# Designing a minibinder against TusC

The target is the sulfurtransferase complex subunit TusC from a candidate division WOR-3 bacterium.

Target sequence: MRQVYHFKDWRMKRVVILSFRPPYGSSINAEAFRAGLGLAFSETIVDLILIGDGVYSALKGQNPQQLQMKPISDVYKNIGDFNINLFIDENSIRERNLQIDELVSAPIITNDDLKEKISKADTVLTF

Starting binder sequence: MEFDVEDVEDLDRALEYARKHPEEGPVILRVKNRISLPEDPEENLKELERMVEILREWLEEQQ

Structure prediction before any mutation:
């Protein structure tokens, strides 16, 4: 059954994808990105949040072969063209002793920001 | 409400439950058993694509 929204309160559906796995050792990290691509084709806001070992996907100088491991996957640098919002979890960066200047330019979010994004999501996927 | 999903059948069950219980809060889908399952990459991709399409249709229903 479809919910009825007030016209002044209408907003796009929001999906949060929590990407916990590193970009190596398995395909699950790439699957999170592919899910984001597929969901971003409609009036859907997709927030892809790198968290836990997933923050390693944000490191500069990634192996070019890793970027082309999937035939249908686009390279990381085109993520903004696909209406996917990229975020990096601050706590996970700190726990892994990573420096912000080692990471691609993307918003770094606190635990409070993370909780807010999850609470506002219509659906959350975790990989 | 939280569901562990490995495949399309799991997702279909989760979303059918969610349709019946819209008051239980956001749907959280934990995609499971996709780590260290390098059996047939093409079949894994097809399953993921089916799951994404099902989820897209469900999200459109919620609008």

All structures and binding effects described here are inferred by computation, not measured.

## Step 1: Q62V

The starting binder is the first incumbent, the design to beat. Its loop residue Q62 makes a backbone hydrogen bond to target K13. What happens with valine there?

Prediction: The effect is strongly negative, and the model cannot place the binder reliably. Valine can make the same backbone bond, so that contact does not explain the loss.

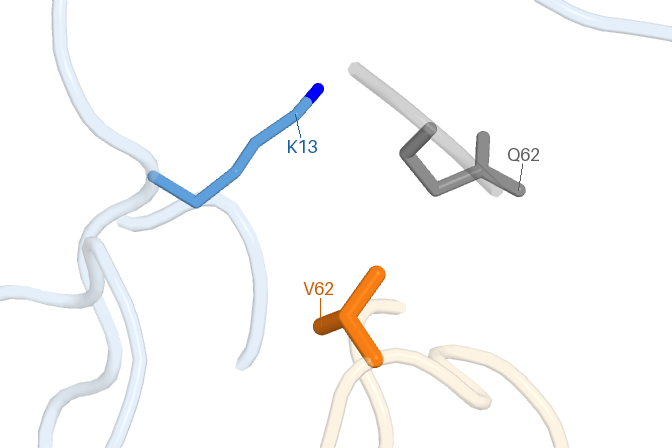
Q62V near target K13, overlaid on the earlier pose, with the old side chain gray, the new one orange and target residues blue. The close-ups each come from a single predicted structure, whose polar contacts are dashed; only those that persist from model to model count as bonds in the text.

## Step 2: E61M, Q62M, Q63A

Binder E61, in helix 2, has no steady target contact. In the tail, Q62 bonds to target K13 and Q63 rests against it. How does a less polar end fare?

Prediction: The variant is far less likely to bind, by the model, and its pose is uncertain. Removing polar groups near a lysine may be costly, but no single mutation can be blamed.

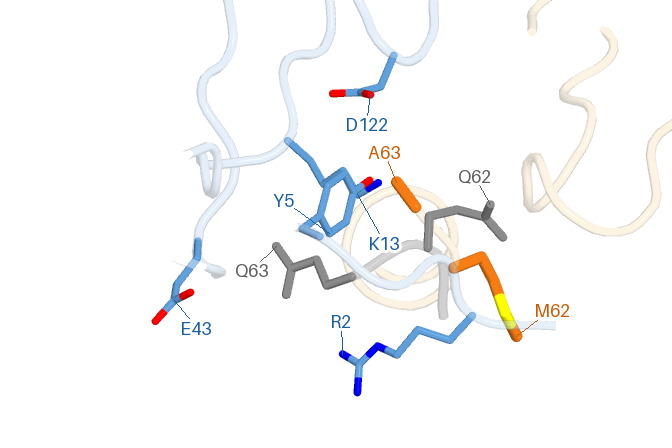
Q63A and Q62M, overlaid on the earlier pose, near target R2, Y5, K13, E43 and D122.

## Step 3: E49F

Binder E49, in helix 2, makes no consistent contact with the target. What does an aromatic ring do here?

Prediction: It is predicted to destabilize the complex greatly, leaving no dependable pose. The negative charge may be useful near target R34, or the ring may be too bulky.

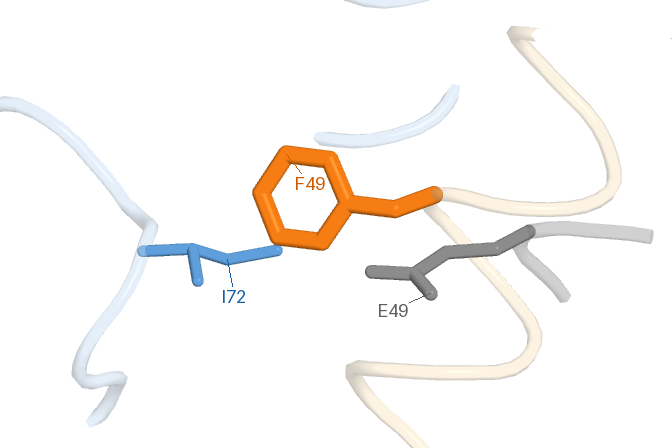
E49F near target I72, overlaid on the earlier pose.

## Step 4: L59Y

Binder L59, in helix 2, packs against target V15. How does tyrosine compare?

Prediction: The effect is large and negative, with no trustworthy placement. The site probably suits a medium-sized aliphatic group better than a rigid ring with a polar tip.

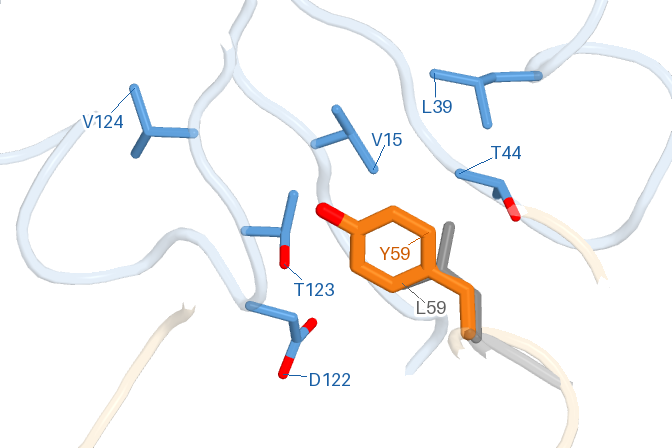
L59Y, overlaid on the earlier pose, among target V15, L39, T44 and D122 to V124.

## Step 5: L29W, L45W, V52M

Binder L29, in strand 2, forms backbone hydrogen bonds with target V124 and T126 and touches L125. In helix 2, L45 lies against target R34, and V52 against A35, G38 and L39. What follows from enlarging all three?

Prediction: By the model, this variant is less likely to bind, and its position is unresolved. Crowding is plausible, though any of the mutations could be responsible.

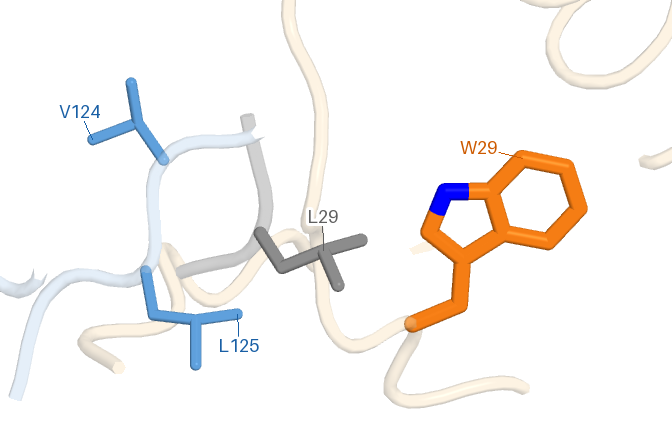
L29W beside target V124 and L125, overlaid on the earlier pose.

## Step 6: P38E

Binder P38 sits in a loop without steady target contact. What comes of replacing it with glutamate?

Prediction: The effect is strongly positive, and this variant becomes the incumbent. E38 has no steady contact either, but binder N44 gains a hydrogen bond to target E31, and the backbone of binder L59 gains one to target K13. The benefit seems indirect: releasing proline's constraint may let the neighboring helix settle better.

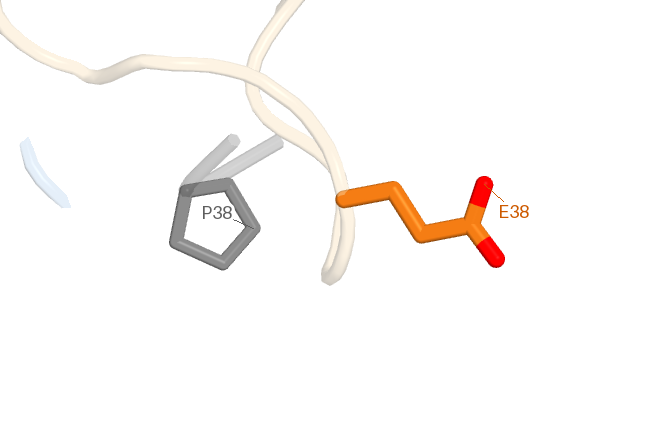
P38E, with the old binder overlaid on the new pose and no target residue near enough to draw.

## Step 7: V27M, L29I, Q63W

Binder V27 hydrogen-bonds through its backbone to target T123 and V124. L29 pairs with target V124 and T126 and touches L125, while the backbone of Q63 now bonds to target R11. How does this combination fare?

Prediction: The mutations are predicted to destabilize the complex sharply. I29 preserves leucine's contacts, but M27 keeps only the V124 pairing and W63 has no steady partner. The lost bonds may contribute, although the effects cannot be separated.

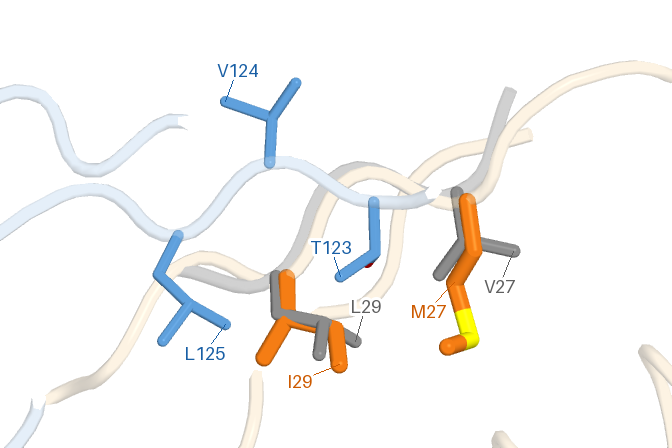
L29I and V27M beside target T123, V124 and L125.

## Step 8: I35E, V52Y, L59D

Binder loop residue I35 has no steady contact in the incumbent. V52 meets target A35, G38 and L39, while L59 touches target V15 and bonds to K13. What do two acids and a tyrosine do?

Prediction: Binding becomes far less likely in the model, which finds no reliable arrangement. Tyrosine may crowd the target helix, and aspartate is a poor partner for valine, but neither is tested alone.

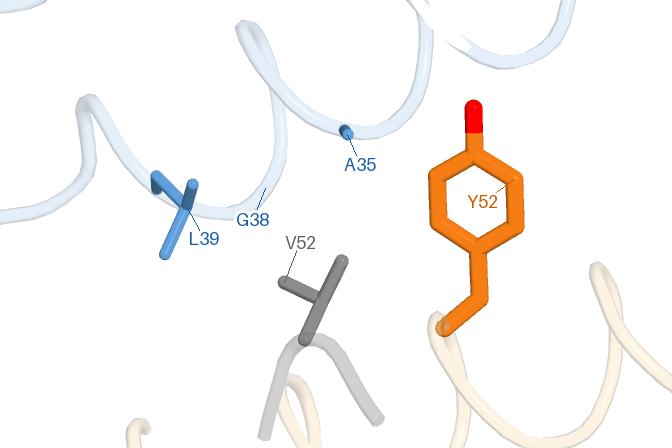
V52Y facing target A35, G38 and L39, overlaid on the earlier pose.

## Step 9: Q62V

Binder Q62 still bonds through its backbone to target K13. What does valine do now that the incumbent carries E38?

Prediction: The effect is roughly neutral, and the incumbent stays. V62 keeps the bond, as befits a main-chain interaction. The contrast with step 1 suggests that tolerance here depends on the rest of the binder.

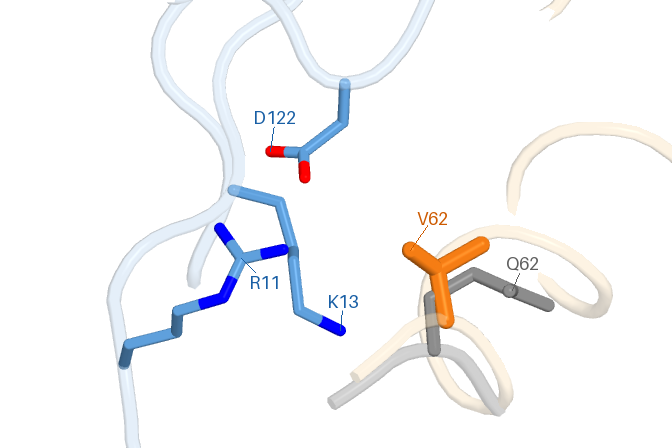
Q62V near target R11, K13 and D122.

## Step 10: D40F

Binder D40 is a loop residue with no persistent target contact. How does phenylalanine fare in its place?

Prediction: The predicted effect is strongly negative, and the pose becomes uncertain. Interface contacts offer no explanation. Aspartate may help shape the loop leading into helix 2.

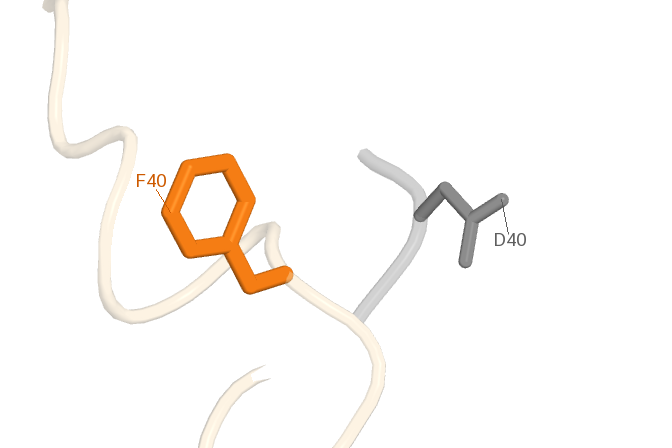
D40F, overlaid on the earlier pose, with no target residue near enough to draw.

## Step 11: V27I, L55I, Q62V

The backbone of binder V27 bonds to target T123 and V124, and that of Q62 to target K13. L55, in helix 2, packs against target L39 and L125. What is the result of these three mutations?

Prediction: They are predicted to stabilize the complex, and all three enter the incumbent. I27 keeps the V124 pairing and trades the T123 bond for packing against that residue. I55 retains leucine's partners, and V62 keeps its bond while also touching target D122. A closer nonpolar fit may explain the gain. Q62V alone is neutral in step 9, so the benefit probably needs at least one of the isoleucines.

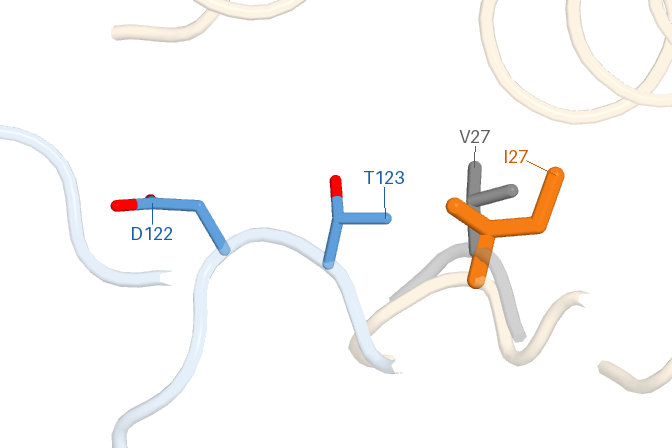
V27I beside target D122 and T123.

## Step 12: N33P

Binder N33, in the loop after strand 2, rests against target I28. What does proline do here?

Prediction: The variant is more likely to bind, by the model, and takes over as incumbent. P33 only grazes I28, so added contact is not the explanation. Proline may hold this loop in a suitable shape.

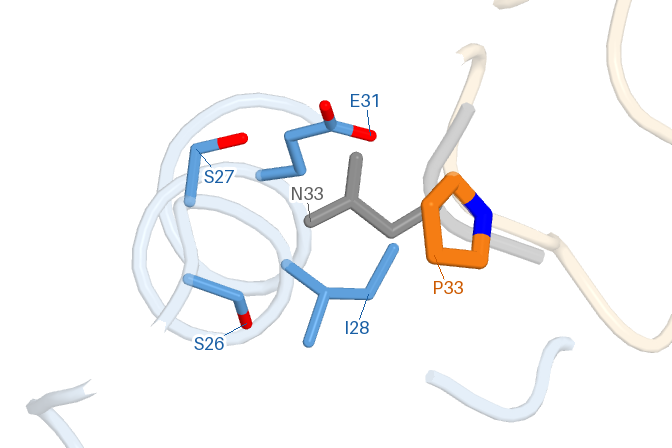
N33P near target S26, S27, I28 and E31.

## Step 13: E60I

Binder E60, in helix 2, just brushes target K13. How does isoleucine compare?

Prediction: A large destabilization is predicted, with no convincing pose. Glutamate may attract the lysine even without close contact, and it also suits a helix better than isoleucine does.

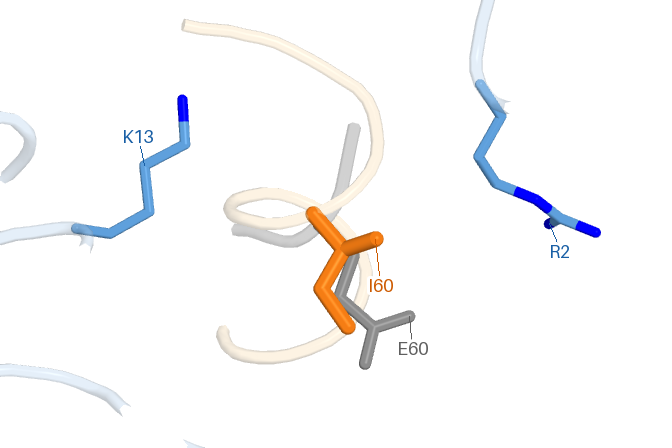
E60I near target R2 and K13.

## Step 14: N44R, L48A, L59R

In binder helix 2, N44 lightly touches target S27 and E31, and L48 lies against E31. L59 packs against target K13 and V15, with its backbone bonded to K13. What follows from two arginines and an alanine?

Prediction: The effect is heavily negative, and the binder cannot be placed with confidence. Alanine may leave a gap, and R59 would bring positive charge close to K13. The individual contributions remain unknown.

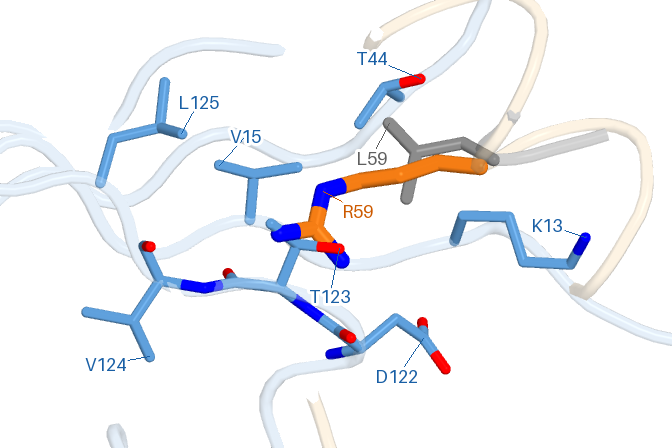
L59R, overlaid on the earlier pose, among target K13, V15, T44 and D122 to L125.

## Step 15: L48I

Binder L48 packs against target E31. What happens when its branch point moves closer to the backbone?

Prediction: The model makes this variant far less likely to bind. I48 touches target A35 and F127 as well as E31, while binder V62 loses its contact with target D122. Leucine's shape may seat the helix better, and more neighbors need not mean a better fit.

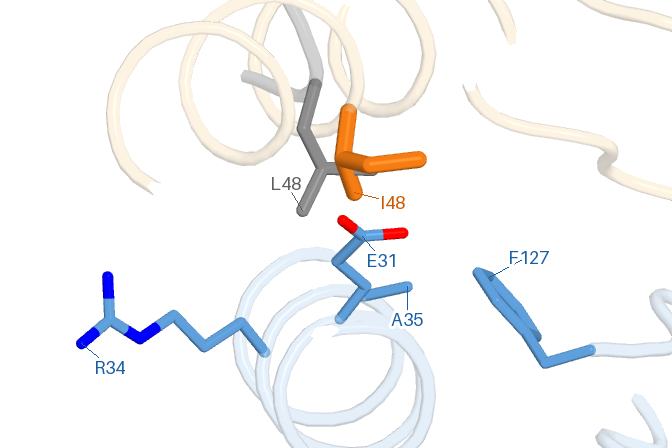
L48I among target E31, R34, A35 and F127.

## Step 16: I55S

Binder I55 sits against target L39 and L125. How does serine fare between them?

Prediction: Serine is predicted to destabilize the complex severely, and no clear pose emerges. A small polar group probably cannot cover a patch that accepts both leucine and isoleucine.

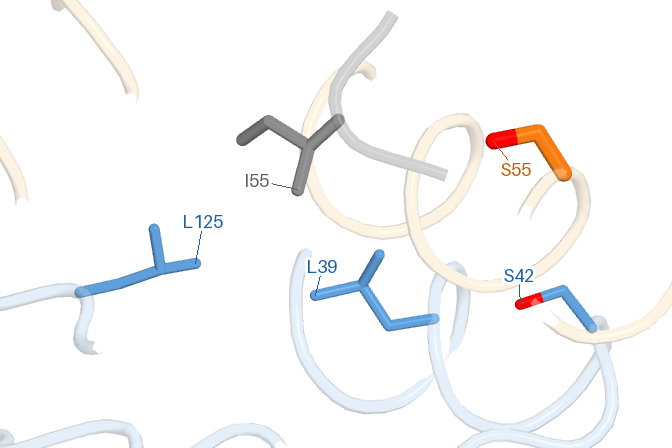
I55S near target L39, S42 and L125, overlaid on the earlier pose.

## What the predictions favor against TusC

The best design is the incumbent from step 12, carrying V27I, N33P, P38E, L55I and Q62V. It has a confidently modelled interface and is predicted to be far more likely to bind than the starting design.

Final binder sequence: MEFDVEDVEDLDRALEYARKHPEEGPIILRVKPRISLEEDPEENLKELERMVEIIREWLEEVQ

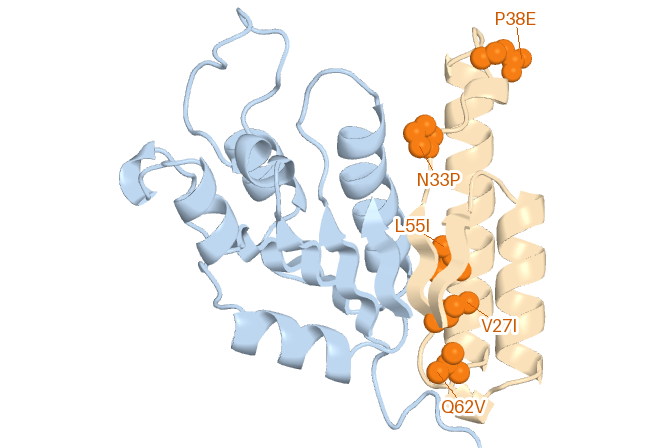
The final complex, with the target pale blue, the binder pale orange and side chains that differ from the start as orange spheres.

The predictions favor a binder strand that pairs with the target's strand. Binder I27, L29 and V31 make backbone bonds along target V124 and T126, while the aliphatic side chains of I27, I28, L29 and V31 cover target T123 to F127.

Alongside it, helix 2 favors small to medium aliphatic groups: leucine at 48 against target E31, valine at 52 against A35, G38 and L39, isoleucine or leucine at 55 against L39 and L125, and leucine at 59 against V15.

Polar contacts border this core. Binder R34 forms a salt bridge with target E31, and binder E49 with target R34. The backbones of binder L59 and V62 bond to target K13, and that of Q63 to target R11. In the loops, the model prefers proline at 33 and glutamate over proline at 38.

The predictions argue against replacing binder D40, E49 or E60 with the hydrophobic residues tried, and against isoleucine at 48, serine at 55 or tyrosine at 59. Bulky groups at 29, 45 and 52 and charges at 59 also look unfavorable, though that evidence comes only from combined mutations.